Q: The starting design is a 68-residue minibinder against a dinitrogenase iron-molybdenum cofactor biosynthesis domain-containing protein from the TACK group. How does it sit?

Target: MVRICVPTMGWGGLDEEVSEHFGRAPTFTLVELETGEVKVVPNTGRHMGGGPLPAEVLKDWKVNVLICSGIGPRAANLLKASGVEVYCGNSRTVREAIEDFKAGRLLRFQGERSTCPEHRGL

Starting binder: QSPEEEWVANVDPDEFRRRFALFLKYFTSPDADDPAPPGSESALRAKRGYLEMYARVERLLAERAARQ

Modelled complex:
């Protein structure tokens, strides 16, 4: 069972815009890949510095995969250490992010200066 | 029922408001792990989205309170 989290700009579910930010994303959209179930939750993080609360929340939601457009290396390493696979890409919507993940078009964060660049937005 | 209506039905309003106030205070500060400047276009878009999210939740909380 694969549960995917995407940082998002609002409540639009599969059609919502992917956020360029993990820690500053207004919402997170959760997609259960096998059933297609979608949930949207607001980001109520406690620390702007990428503290463990977002990582702990994803773990409590049993998230297996994060798909993002941008994430800082500290947050990405914390998620990886928590057993969450982090994928990076330029998907515009959640629907596109899921399609890109299924098609193998996203790059996996591997823990160092990987191809999941925080600074480029590309 | 929309996703925000579903979420709001079960949230503690006081806890949400406290967390929002704290998070908003730090939202525009520089973050070493997310170095986008607070005044950059991407940071301003994220802030607008966050404030819009807050406003929608507050409207739904008011509606919930009116039904109780």
């Amino acid at each position: 069972m694969v549960r995917i989290c995407v940082p998002t700009m609002g409540w639009g579910g599969l059609d919502e815009e992917v956020s360029e930010h993990f820690g500053r994303a207004p919402t997170f959209t959760l997609v259960e890949l096998e059933t297609g179930e979608v949930k949207v939750v607001p980001n109520t993080g406690r620390h702007m510095g990428g503290g463990p609360l977002p990582a702990e929340v994803l773990k409590d939601w049993k998230v297996n995969v994060l798909i993002c457009s941008g994430i800082g290396p500290r947050a990405a390493n914390l998620l990886k250490a928590s057993g969450v696979e982090v994928y990076c890409g330029n998907s515009r919507t959640v629907r596109e992010a899921i399609e890109d993940f299924k098609a193998g078009r996203l790059l996996r964060f591997q823990g160092e200066r990987s191809t999941c660049p925080e600074h480029r937005g590309l | 029922q929309s996703p925000e209506e579903e979420w709001v039905a079960n949230v503690d309003p006081d806890e949400f408001r406290r967390r929002f106030a704290l998070f908003l205070k730090y939202f525009t500060s520089p973050d070493a792990d997310d170095p986008a400047p607070p005044g950059s276009e991407s940071a301003l878009r994220a802030k607008r989205g966050y404030l819009e999210m807050y406003a929608r939740v507050e409207r739904l909380l008011a509606e919930r309170a009116a039904r109780q």

A: Its first helix lies against target Trp11 and the strand from Val40 to Pro42, and its second against target Asn43 to Gly45 and Arg24. A loop reaches target His21, Arg24 and Arg74, and the third helix runs back toward Trp11. All the structures and binding outcomes here are computed, not measured.

Q: Binder Phe27 rests on target Arg24 and hydrogen-bonds to it through the backbone. Is phenylalanine 27 to isoleucine a gain, a loss or neutral?

A: Neutral, by prediction, so the starting design stays. Ile27 loses the hydrogen bond but still touches Arg24, which suggests either nonpolar side chain can cover this spot.

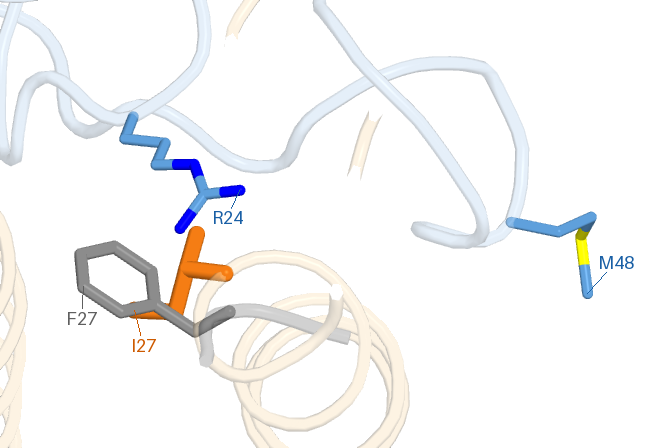
Phenylalanine 27 to isoleucine near target Arg24 and Met48, with the old side chain gray, the new one orange and target residues blue. Here and below, any dashes link polar atoms that lie close in one sampled model; the text counts only contacts that most of the models share.

Q: Binder Ala46 sits against target His21. Does alanine 46 to isoleucine enhance affinity, reduce it or neither?

A: It reduces predicted affinity and is dropped. No reliable pose emerges, so it is only a guess that the branched side chain crowds the site.

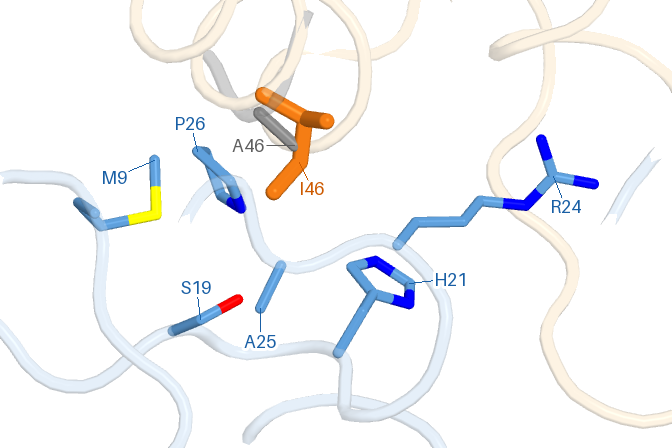
Alanine 46 to isoleucine, near target Met9, His21, Arg24 and Pro26.

Q: Binder Glu41, in the third helix, makes no lasting target contact. Does glutamate 41 to proline tighten or loosen binding?

A: Neither, in the prediction, and it is not kept. Pro41 also stays off the target, and contacts lost elsewhere, including binder Trp7 with target Trp11, have no evident cost.

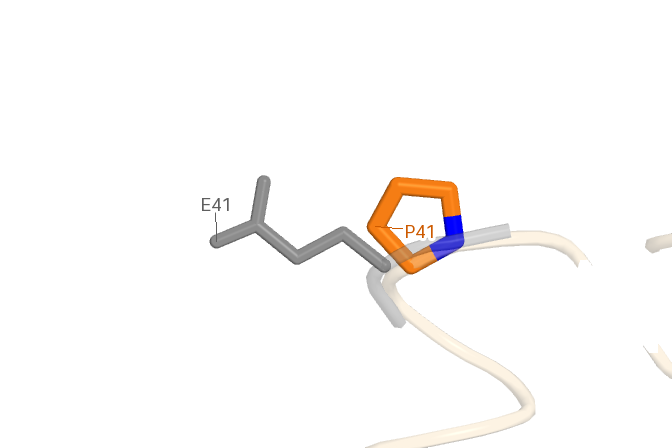
Glutamate 41 to proline, with no target residue close enough to show.

Q: Binder Asp14, in the second helix, also lacks a stable contact. Would aspartate 14 to glutamate hurt the grip?

A: No, binding is expected to hold steady, and Asp14 stays. Glutamate keeps the charge and finds no partner either, which probably explains it.

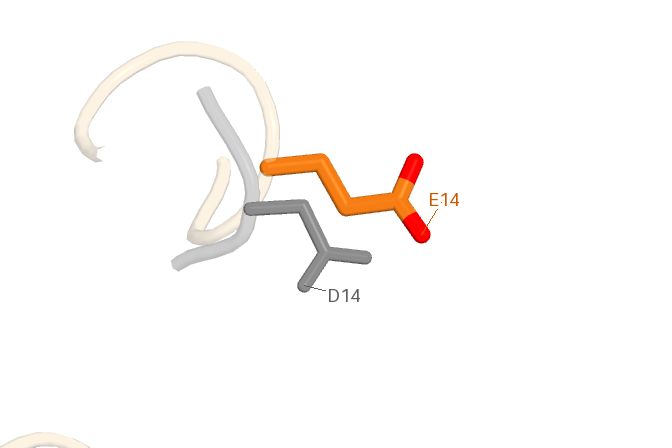
Aspartate 14 to glutamate, with no target residue in range.

Q: Binder Met53 lies on target Trp11 and Pro42, while binder Val57 grazes Trp11. Do methionine 53 to aspartate and valine 57 to isoleucine together make a better binder?

A: No, a poorer one is predicted, and both are dropped. The pose is uncertain. Putting a charge against a nonpolar patch is a plausible cost, but the two changes are not separated.

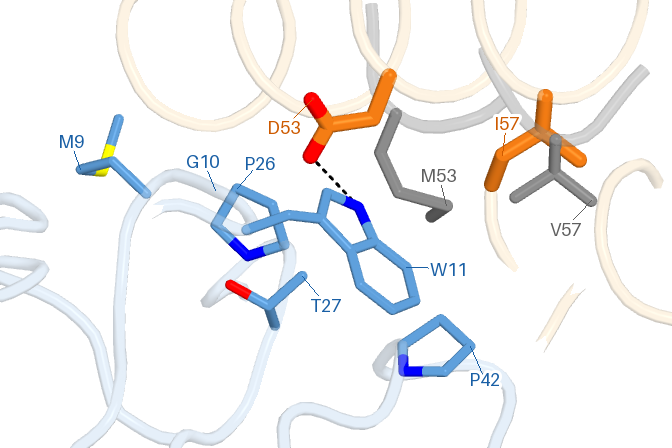
Methionine 53 to aspartate and valine 57 to isoleucine, near target Trp11, Thr27 and Pro42.

Q: In the binder's loop, Asp33 touches target Gly72 and hydrogen-bonds to the backbone of Arg74 and Ala75. Binder Ser42 hydrogen-bonds to target His21. Is aspartate 33 to tyrosine with serine 42 to threonine a gain, a loss or neutral?

A: A predicted loss, so neither is kept, and there is no dependable pose to inspect. Aspartate suits the exposed backbone amides at the start of a target helix, a role tyrosine would probably lose, though Thr42 may share the blame.

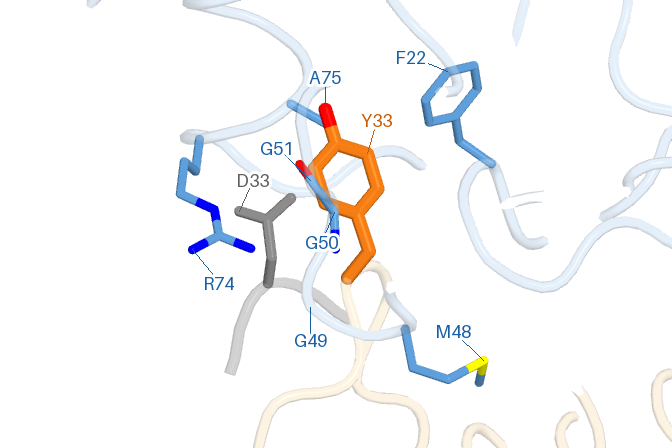
Aspartate 33 to tyrosine, laid onto the earlier design's pose, near target Met48, Arg74 and Ala75.

Q: Binder Phe23, in the second helix, leans on target Asn43 and Gly45. How would you classify phenylalanine 23 to histidine?

A: As affinity-enhancing in the prediction, making this the best design so far. His23 keeps those contacts, adds target Thr44 and hydrogen-bonds to Asn43. Binder Arg19 also gains a bond to the target's Gly45 backbone. A compact, polar ring seems to suit this polar loop.

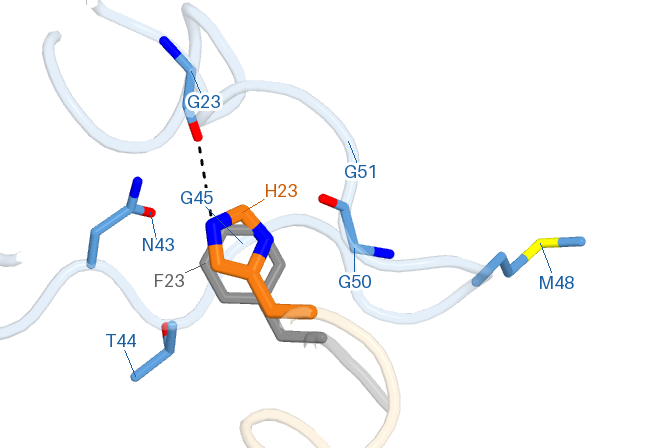
Phenylalanine 23 to histidine, near target Gly23, Asn43, Thr44 and Gly45.

Q: With His23 in place, binder Pro3 touches target Val40, and binder Trp7 touches target Val41 and Pro42. Is binding tighter or looser with proline 3 to phenylalanine and tryptophan 7 to phenylalanine?

A: Modelled binding is about the same, so neither carries forward. Phe3 spreads over target Trp11, Gly13 and Val38 to Val40, while Phe7 meets Trp11 and Pro42. The broader contact brings no clear benefit, though the changes could offset each other.

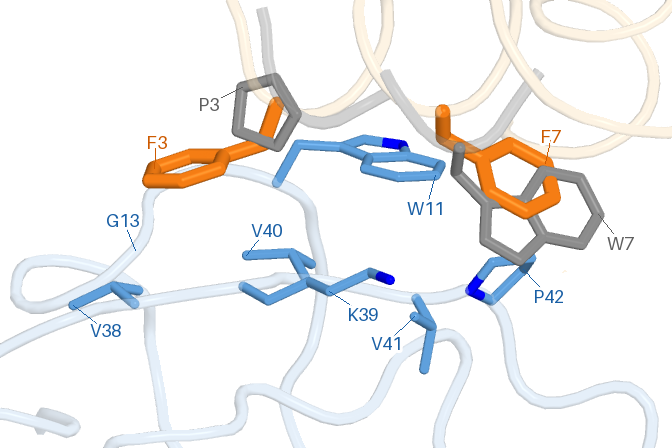
Proline 3 to phenylalanine and tryptophan 7 to phenylalanine, near target Trp11, Val40 and Pro42.

Q: Binder Ala46 now just brushes target Met9, His21, Arg24 and Pro26. Would alanine 46 to aspartate help or hurt the grip?

A: It is predicted to weaken it, so Ala46 stays. Asp46 forms a salt bridge with Arg24, but binder Tyr26 loses target Gly23 and Gly51, and binder Arg19 loses its bond to target Gly45. Since isoleucine also fares worse, this position probably needs a small residue.

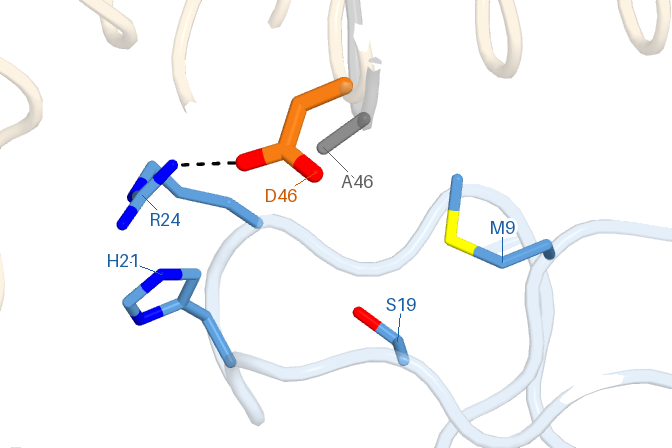
Alanine 46 to aspartate, near target Met9, Ser19, His21 and Arg24.

Q: Binder Glu4, in the first helix, lies against target Trp11. Does glutamate 4 to alanine give a better or poorer binder than the best design so far?

A: A far better one, by prediction, and Ala4 joins His23. It still touches Trp11, while binder Trp7 regains that ring and binder Phe16 and Met53 reach target Pro42 and Thr27, respectively. Replacing a long, charged side chain with a small, helix-favoring one may let this nonpolar cluster settle.

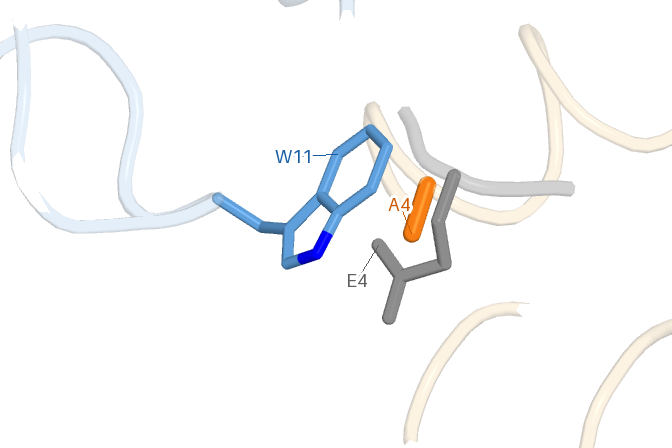
Glutamate 4 to alanine, beside target Trp11.

Q: Binder Glu41 still has no regular target partner. On this background, is glutamate 41 to proline a gain, a loss or neutral?

A: The prediction is neutral again, and Glu41 stays. Proline makes no lasting contact either, so this side chain seems to matter little to the interface.

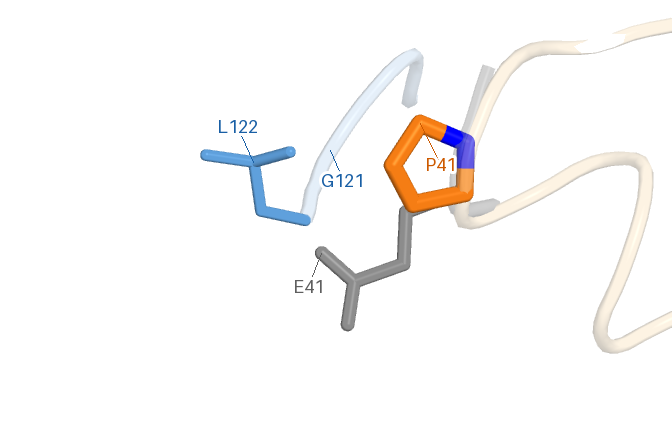
Glutamate 41 to proline, near target Gly121 and Leu122.

Q: Binder Phe27 rests on target Arg24, and binder Ala43 skims target His21. How does affinity respond to phenylalanine 27 to isoleucine plus alanine 43 to serine?

A: Computed affinity is greatly enhanced, and both enter the best design so far. Ile27 touches Arg24 and bonds to it through the backbone, while Ser43 adds its own hydrogen bond to that arginine. Binder Arg19 and Leu22 gain target His47 and Met48, respectively. Holding Arg24 from both helices may steady the interface. Ile27 alone is neutral in the starting design, but neither change is isolated here, so the credit goes to the pair.

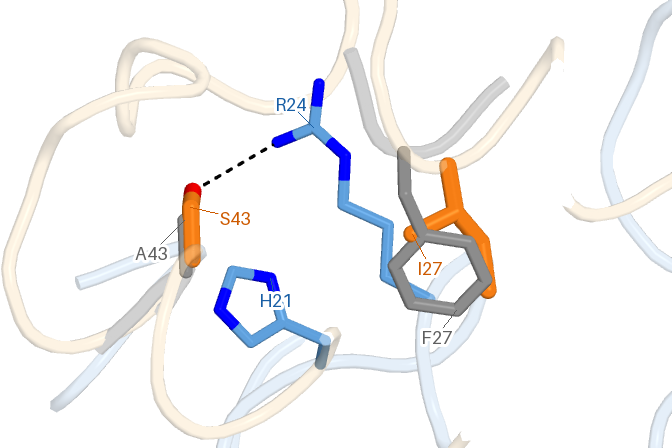
Phenylalanine 27 to isoleucine and alanine 43 to serine, near target His21 and Arg24.

Q: Binder His23 now hydrogen-bonds to target Asn43 and the Gly23 backbone, and touches Thr44 and Gly45. Does histidine 23 to tyrosine bind more tightly or more loosely?

A: Far more loosely, as modelled, so His23 stays. Tyr23 keeps the same contacts, so those do not explain the drop. Binder Leu22 loses target Met48 and binder Tyr26 loses target Gly23, hinting that the larger ring displaces its neighbors. That would also fit histidine's advantage over phenylalanine.

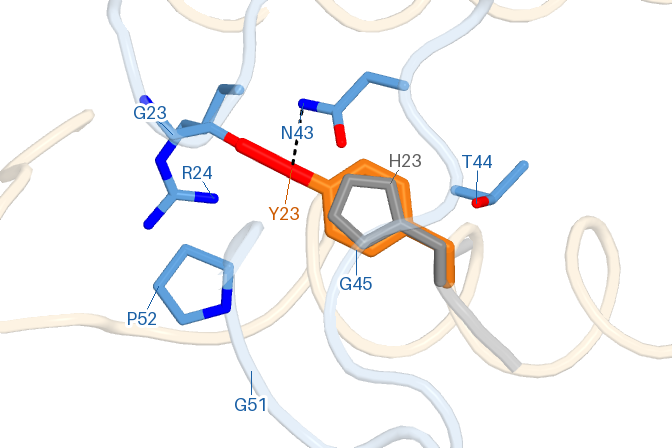
Histidine 23 to tyrosine, near target Gly23, Asn43, Thr44 and Gly45.

Q: Pro35, in the binder's loop, touches target Arg120. Would proline 35 to phenylalanine help or hurt the grip?

A: It is expected to weaken it greatly, and is dropped. Phe35 finds no stable contact, and the backbone of binder Ala36 loses its bond to target Arg24. Proline's rigidity probably helps shape the loop.

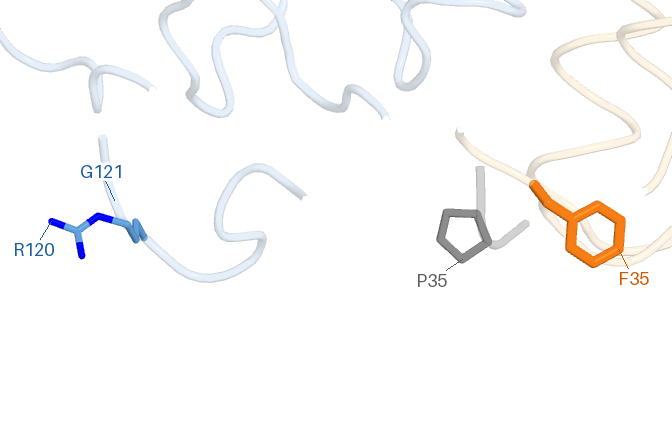
Proline 35 to phenylalanine, near target Arg120 and Gly121.

Q: Binder Ile27 lies against target Arg24, with a backbone hydrogen bond to it. Does isoleucine 27 to arginine make a better binder?

A: No, a far poorer one is predicted, and Ile27 stays. Arg27 keeps those contacts and adds a bond to the Arg24 backbone, but it brings two positive charges together. Repulsion likely outweighs the extra bond.

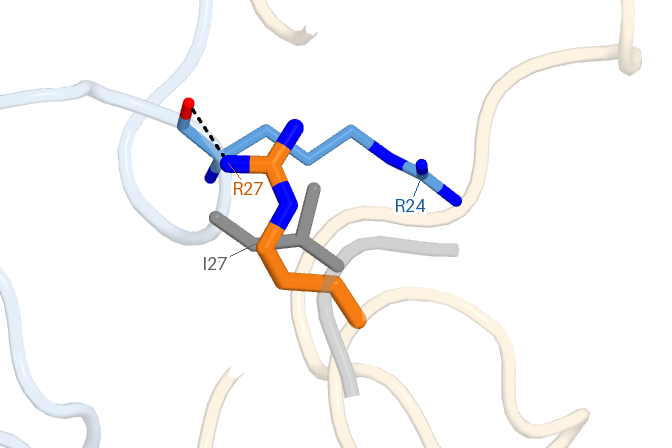
Isoleucine 27 to arginine, beside target Arg24.

Q: Binder Arg45, in the third helix, forms a salt bridge with target Glu17. Is arginine 45 to tyrosine a gain, a loss or neutral?

A: A large predicted loss, so Arg45 stays. Tyr45 touches target Met9 and hydrogen-bonds to Glu17, but a neutral hydroxyl apparently cannot replace the charge pairing.

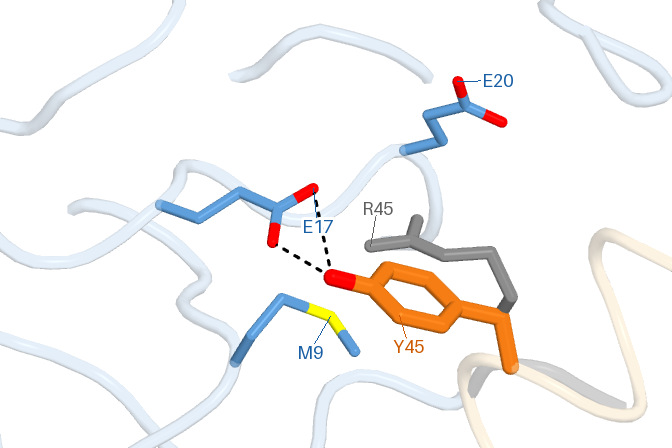
Arginine 45 to tyrosine, near target Met9, Glu17 and Glu20.

Q: Binder Met53 nestles among target Trp11, Thr27 and Pro42, its backbone bonding to Trp11. How would you classify methionine 53 to isoleucine?

A: As affinity-reducing in the prediction, so Met53 stays. Ile53 keeps those neighbors and adds target Gly10, but loses the hydrogen bond. Flexible, unbranched methionine probably fits this patch more easily.

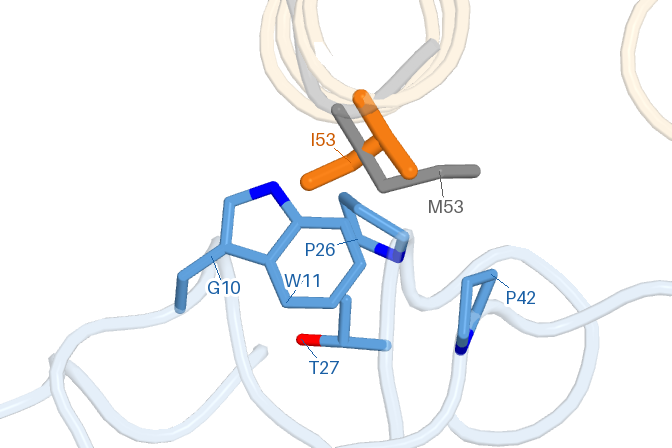
Methionine 53 to isoleucine, near target Gly10, Trp11, Thr27 and Pro42.

Q: Which design is best overall?

A: The one combining glutamate 4 to alanine, phenylalanine 23 to histidine, phenylalanine 27 to isoleucine and alanine 43 to serine. It is predicted to bind far better than the start, with a confidently modelled interface.

Its sequence: QSPAEEWVANVDPDEFRRRFALHLKYITSPDADDPAPPGSESSLRAKRGYLEMYARVERLLAERAARQ

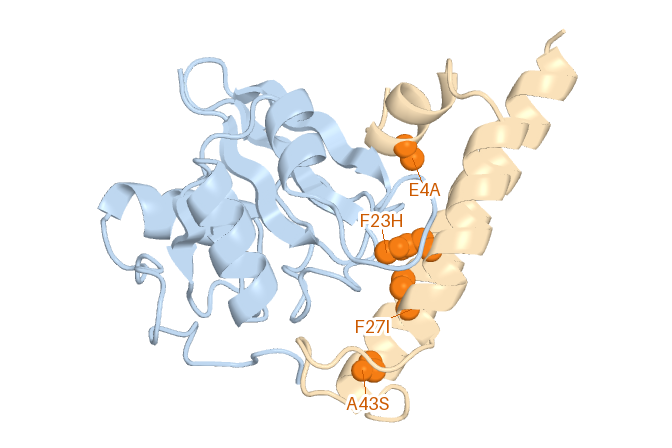
The whole final complex, with the target pale blue, the binder pale orange and side chains that differ from the start as orange spheres.

Q: What does this target want from a binder?

A: Around target Trp11 and Pro42, the predictions favor a nonpolar cluster, with the binder's small Ala4 and flexible Met53 beside aromatic Trp7. At target Asn43, they favor the compact, hydrogen-bonding ring of binder His23. Target Arg24 is best served by the binder's nonpolar Ile27 and polar Ser43 together, and target Glu17 by a positive charge at binder position 45. They also favor keeping the binder's loop, with Pro35 for shape and probably Asp33 against the target's helix backbone.

On the binder, the predictions argue against larger rings at 23, a positive charge at 27, bigger residues at 46 and branching at 53. An added contact is no guarantee of tighter predicted binding, especially when neighboring contacts are lost.